User: The target is a bacterial NIPSNAP domain-containing protein: MLSCPKTCDRIAHVMQRRQLLASAAGAASLSMSSLAQTPGTGRAVIELRYFRLRNTTDNQRGRLTNWLTVDVIPFLRKAGSGPVGLFASSIAPDAPFLLAVSSHDSLAAYEQTMARLMQNEPFLRASEAFFSQSGLPFQRMETHLLRAFAGFPSVAVPPAPEEGKPARLFELRVYESNSPLSLMKKIGMFENGEIDLFKQKGLPPVFFGETIAGDRMPNLTYMVWHDSLSAREANWRNFATSPEWKKMAATPGLSDGEVVSNISTYLLSPVNGSQIR

The starting minibinder is: SSDIDYDAVNSFLDRVASSSGSLAQRYLNPPFFDDDGSSGGPSLLEELLRQFGLTEDELDDFLRNRRYS

This is the structural model for those sequences.
Amino acid sequence: MLSCPKTCDRIAHVMQRRQLLASAAGAASLSMSSLAQTPGTGRAVIELRYFRLRNTTDNQRGRLTNWLTVDVIPFLRKAGSGPVGLFASSIAPDAPFLLAVSSHDSLAAYEQTMARLMQNEPFLRASEAFFSQSGLPFQRMETHLLRAFAGFPSVAVPPAPEEGKPARLFELRVYESNSPLSLMKKIGMFENGEIDLFKQKGLPPVFFGETIAGDRMPNLTYMVWHDSLSAREANWRNFATSPEWKKMAATPGLSDGEVVSNISTYLLSPVNGSQIR
Amino acid sequence: SSDIDYDAVNSFLDRVASSSGSLAQRYLNPPFFDDDGSSGGPSLLEELLRQFGLTEDELDDFLRNRRYS
Repeated sequence: MLSCPKTCDRIAHVMQRRQLLASAAGAASLSMSSLAQTPGTGRAVIELRYFRLRNTTDNQRGRLTNWLTVDVIPFLRKAGSGPVGLFASSIAPDAPFLLAVSSHDSLAAYEQTMARLMQNEPFLRASEAFFSQSGLPFQRMETHLLRAFAGFPSVAVPPAPEEGKPARLFELRVYESNSPLSLMKKIGMFENGEIDLFKQKGLPPVFFGETIAGDRMPNLTYMVWHDSLSAREANWRNFATSPEWKKMAATPGLSDGEVVSNISTYLLSPVNGSQIR
Repeated sequence: SSDIDYDAVNSFLDRVASSSGSLAQRYLNPPFFDDDGSSGGPSLLEELLRQFGLTEDELDDFLRNRRYS
């Protein structure tokens, strides 16, 4: 067995340790709990949680929004899982729904936060009260987990909205690829210039991520915002007709037709209580 | 605005948003643009304003507070 000072640098903790310690010497070790709480590579784990709704007379959206903003989001914020976004579908597949976006330092942090939530007695009591109301709280709930890109490793909150200006339009886009290799190529385009071009051409990003669990995989998913539907049209035209984009898209093997097999677009409105707005 | 048929607007938006429909490809996913920036047809915004008699402000308000029928 290797000596403890030099072997600690290799972090072989999950491997079996046979003769790590001598009786008179102190122990050098890393616990799984300590490793699980270490911040990741600085790349957030982003949760997209959809609450599918029905159009009913029992104020399903309003009741769910209240529970999320009063009982769920405050817990997530205290756990460091912010910023937390809350959005209603505007023009989107499988509407109506609410979408909750949360950010976590790592997959282990996500797991620990979810476990602590389910052990929090005030949260459980408030949730029991909510779920005991007549009428369904939602049709179904679906969760996707993303790993943020290295070039945009965390969720960006837009500048505080100016007083008197209308709420922004948020756009979530899912780019499916035919293979993990095609996805790696498209992520590479984002990492090696496309993110910067988005910023330069009026497509201000909120996040970018690779889906590590969810549907329509393999895919990357990202969010941008616009001042309005009209602004959205102008912003995409400015990007899509730019010489910089045309050069990137003309690179052999990197056109969207070669590395992207399908795009799904979600236009969303932030609701009361959203930190992303 | 008193005569806007919001049920018809909702029906059109649901068709546009269908993930299997050609309208999503035309109106929501990045359209192909010519070198001069033209798309070769009306945009989603232009279609909504023309077809339903909405102003841009009415459309934006509806989208921000969308109620499904």

How does it sit?

Advisor: Binder residues L13, A17 and L28 gather around the target's strand residue I91. The binder's middle stretch lies along the target helix bearing L229, S230, E233 and R237, and its tail hydrogen-bonds to the target's N55, S89 and S90. All structures and outcomes here are model predictions, and experiments could disagree.

User: Each round modifies the parent, the best binder so far. First is R66Y, where the tail arginine rests against target S90 and hydrogen-bonds to its backbone. A gain or a loss?

Advisor: Neither, as predicted. Y66 finds no lasting partner, while binder E56 gains hydrogen bonds to target S230, perhaps compensating. The parent stays.

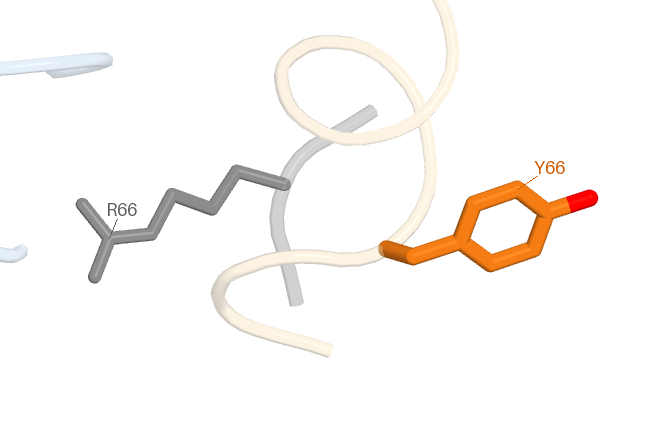
R66Y, with the old binder overlaid on the new pose, old side chain gray and new orange; target residues, blue in close-ups, are too distant to draw. Dashes in these pictures mark polar contacts in a single prediction; only those that persist from model to model count as bonds in the text.

User: L45, in the third helix, lies against target L229 and S230. Would L45S bind better or worse?

Advisor: Better, in the model, and it becomes the parent. Serine keeps both contacts, and binder E56 now hydrogen-bonds to target S230. A small polar group may suit this partly polar spot better than leucine.

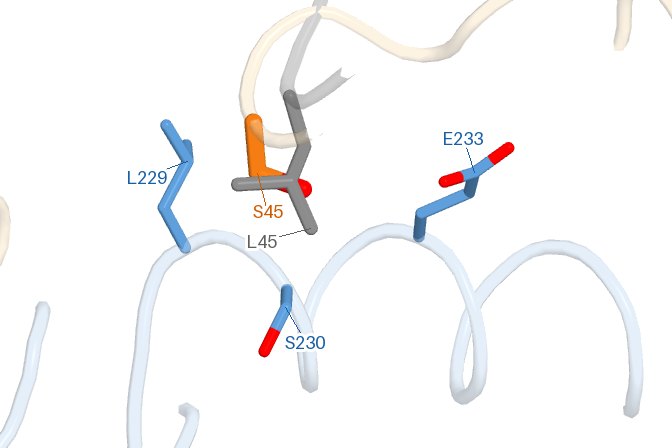
L45S with target L229, S230 and E233.

User: Binder S38 grazes target R237, S43 hydrogen-bonds to target E233, and R64 leans on target P166 and A167. What affinity change is expected for S38D/S43T/R64A?

Advisor: An expected increase, so all three carry forward. D38 has no stable contact, T43 keeps a hydroxyl bonded to E233, and A64 only brushes target A167 and S269. Binder P30 also settles against target R173. Shedding bulk at 64 may help, but no replacement can be credited alone.

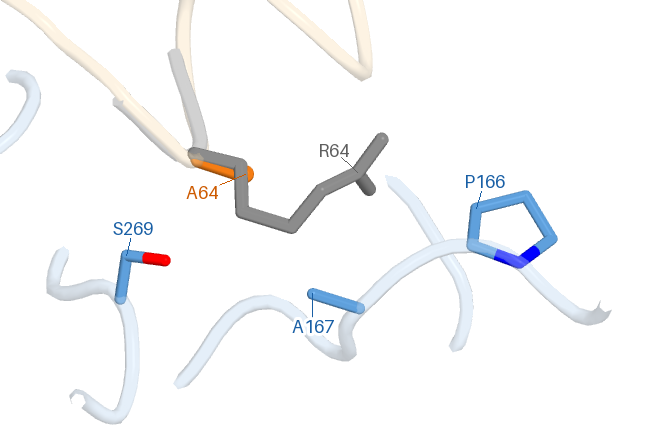
R64A with target P166, A167 and S269.

User: R50, in the third helix, has no lasting target contact. Would R50K hurt the grip?

Advisor: No, predicted binding holds steady. Lysine keeps the charge and also stays off the target. The parent remains.

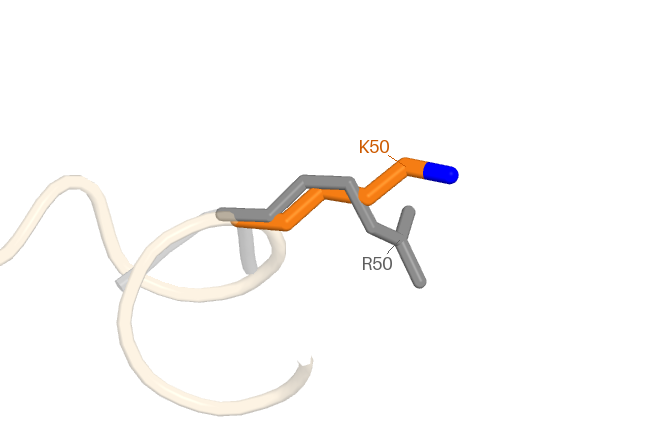
R50K, with no target residue near enough to draw.

User: A17, in the first helix, touches target I91 and A92. What's the verdict on A17V?

Advisor: Indifferent: no real computed change. Valine also reaches target P93, but the added nonpolar contact apparently buys little, and alanine stays.

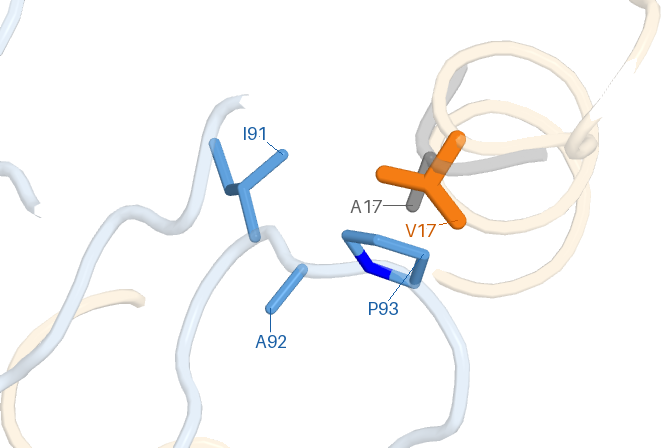
A17V with target I91, A92 and P93.

User: Q51, in the third helix, makes no consistent target contact. Is Q51R a gain or a loss?

Advisor: Neither is predicted. The added charge finds no partner on the target, so glutamine stays.

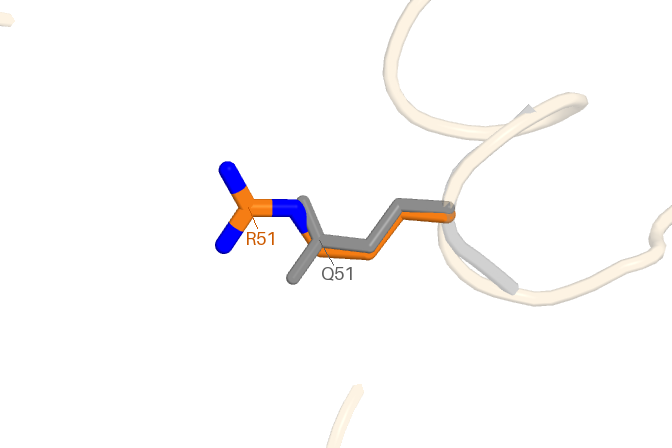
Q51R, with no target residue close enough to show.

User: Binder L28 contacts target I91 and T265, its backbone bonding to R173 and R232. Binder N29 touches target I263 and hydrogen-bonds to T265, while P30 rests on target R173 and W236. Would L28D/N29S/P30D bind better or worse?

Advisor: Far worse, by prediction, and it is dropped. The pose shifts: D28 only skims the target, and S29 moves to W236. D30 forms a salt bridge with R173, but that does not rescue the design. Losing nonpolar packing and proline's rigidity together probably unseats this segment.

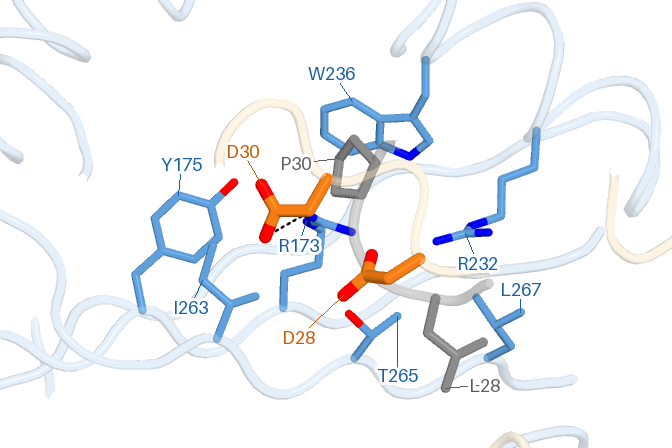
L28D and P30D with target R173, Y175, R232, W236, I263, T265 and L267.

User: S11, in the first helix, stays clear of the target. What affinity change is expected for S11A?

Advisor: None to speak of in the prediction. Alanine makes no contact either, and the parent is unchanged.

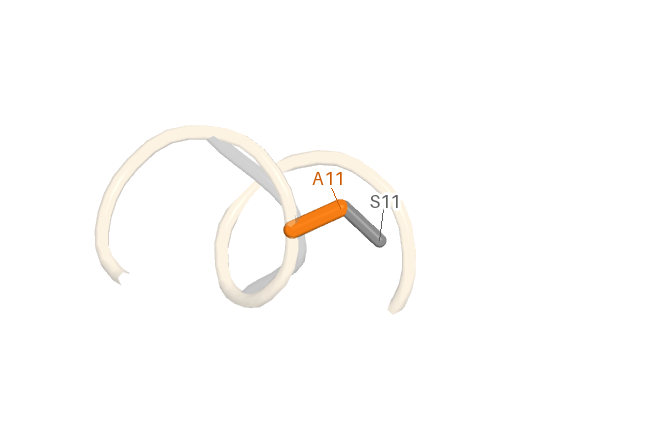
S11A, with no target residue within drawing range.

User: Loop residue S19 just brushes target P93. Would S19H hurt the grip?

Advisor: No, modelled binding holds. Histidine lies against target P93 and D94 and hydrogen-bonds to D94, while binder P30 loses target R173. These may cancel, and serine stays.

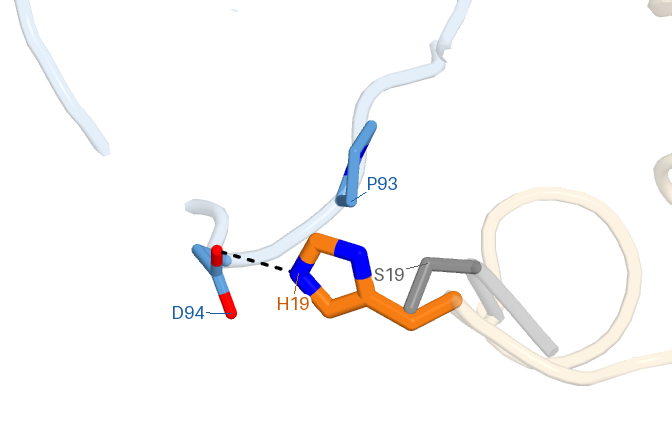
S19H with target P93 and D94.

User: A64, in the fourth helix, lightly touches target A167 and S269. What's the verdict on A64G?

Advisor: Indifferent, as computed. Glycine's backbone hydrogen-bonds to S269, and the methyl group seems dispensable. The parent keeps alanine.

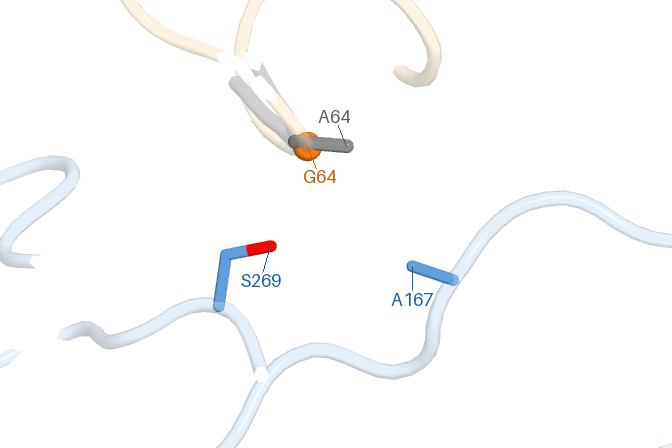
A64G with target A167 and S269.

User: At that same lightly touching alanine, is A64W a gain or a loss?

Advisor: A large predicted loss, so it is discarded. Tryptophan presses on target A167, and binder Y68 loses its hydrogen bonds to target N55 and S89. The bulky ring probably displaces the tail, which fits glycine being tolerated.

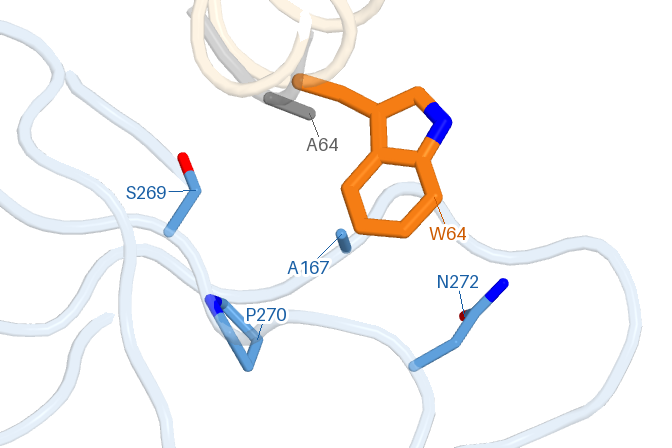
A64W with target A167, S269, P270 and N272.

User: Binder N29 hydrogen-bonds to target T265, and E56 to target S230. L63 nestles against target I91 and L229, its backbone bonded to S90. Would N29L/E56L/L63Q bind better or worse?

Advisor: Much worse in the model, and the parent stands. L29 still touches target I263, but neither new leucine can make the old side-chain hydrogen bond. Q63 bonds to target S90 and S269 and touches L169, leaving I91 and L229. Mismatched polarity is a plausible cause, though the blame cannot be divided.

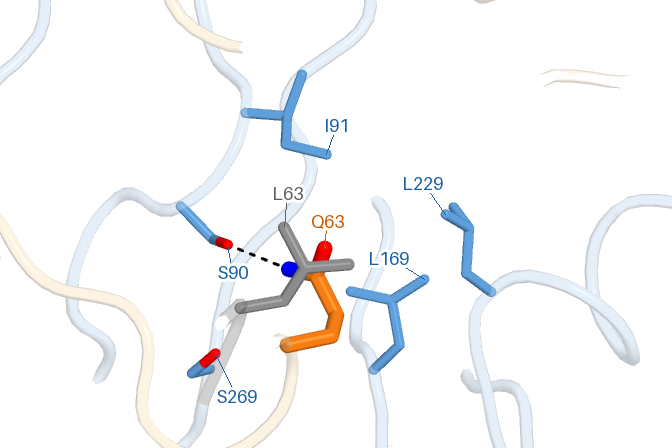
L63Q with target S90, I91, L169, L229 and S269.

User: Binder L28 sits on target I91 and T265, N29 on I263 and T265, and A64 near A167. What affinity change is expected for L28I/N29H/A64L?

Advisor: A predicted decrease, so none is kept. I28 loses target I91 and the backbone bond to R173. H29 keeps a hydrogen bond to T265 but trades I263 for S264, and L64 lies against A167. Altered shape at 28 or 29, or bulk at 64, could be responsible.

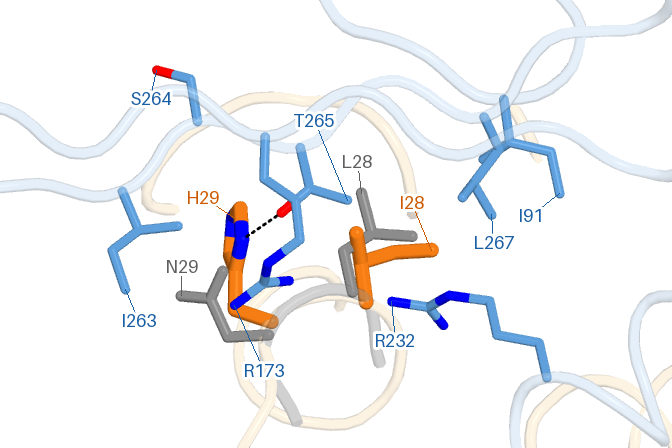
L28I and N29H with target I91, R173, R232, I263, S264, T265 and L267.

User: Binder L44 rests on target L229, its backbone bonded to E233. L48 grazes that same leucine, and L63 contacts both it and target I91. Would L44I/L48V/L63V hurt the grip?

Advisor: Yes, computed binding weakens, and the parent stays. I44 and V63 keep their partners, but V48 falls out of reach. Binder S45 loses its packing on target L229 and S230, and E56 its hydrogen bond to S230. These beta-branched side chains, less suited to helices, may shift how the helices sit.

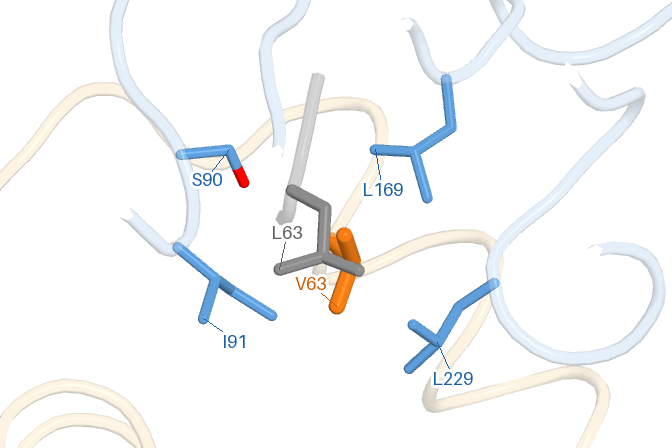
L63V with target S90, I91, L169 and L229.

User: What's the verdict on L28N alone, replacing the second-helix leucine that meets target I91 and T265?

Advisor: Unfavorable: weaker predicted binding, so leucine stays. Asparagine hydrogen-bonds to T265 but gives up I91 and the backbone bond to target R173. Leucine's nonpolar shape seems to fit best, consistent with the aspartate and isoleucine variants.

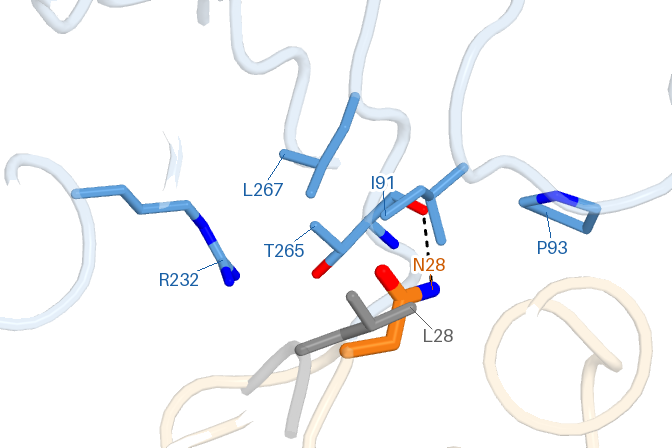
L28N with target I91, P93, R232, T265 and L267.

User: E56, in the fourth helix, hydrogen-bonds to target S230. Is E56Q a gain or a loss?

Advisor: Neither, in the prediction, and the parent stays. Glutamine merely grazes S230, so that bond looks dispensable. Binder L28 also slips off target I91, suggesting that this contact alone does not explain leucine's advantage.

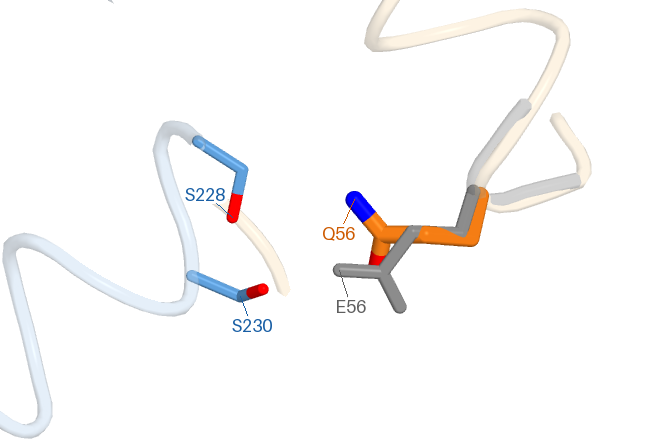
E56Q with target S228 and S230.

User: Which design is best overall, and what does this target want?

Advisor: The best carries S38D/S43T/L45S/R64A and is predicted to bind far better than the start, with a confidently modelled interface: SSDIDYDAVNSFLDRVASSSGSLAQRYLNPPFFDDDGDSGGPTLSEELLRQFGLTEDELDDFLANRRYS

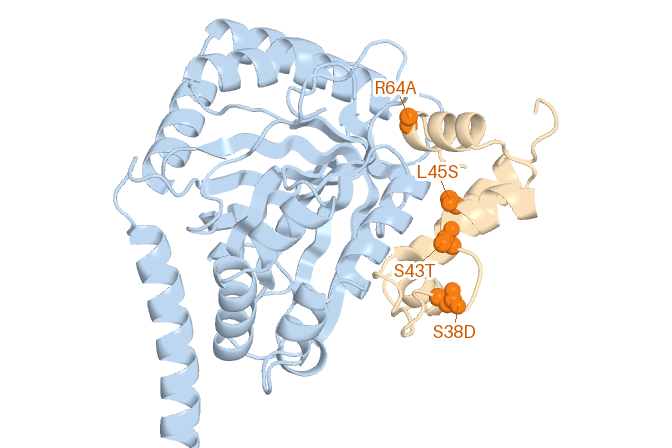
The final complex, target pale blue and binder pale orange, with side chains that differ from the start as orange spheres.

The predictions favor nonpolar side chains around target I91 and L229, supplied by binder L13, A17, L28, L44 and L63. Leucine at 28 has the most direct support. Its neighbors N29, bonded to target T265, and P30, against target R173 and W236, look worth keeping, though neither is tested alone.

Beside target E233, the favored design has small hydroxyl side chains, T43 and S45, both hydrogen-bonding to it. Binder position 64 does best small, apparently letting Y68 hold target N55 and S89. The replacements at binder positions 11, 17, 19, 50, 51 and 66, and E56Q, make little predicted difference.

The predictions argue against a polar residue at 28 and a bulky one at 64. Less certainly, since the evidence comes from combined replacements, they also disfavor a polar residue at 63 and beta-branched substitutes for the leucines around target L229.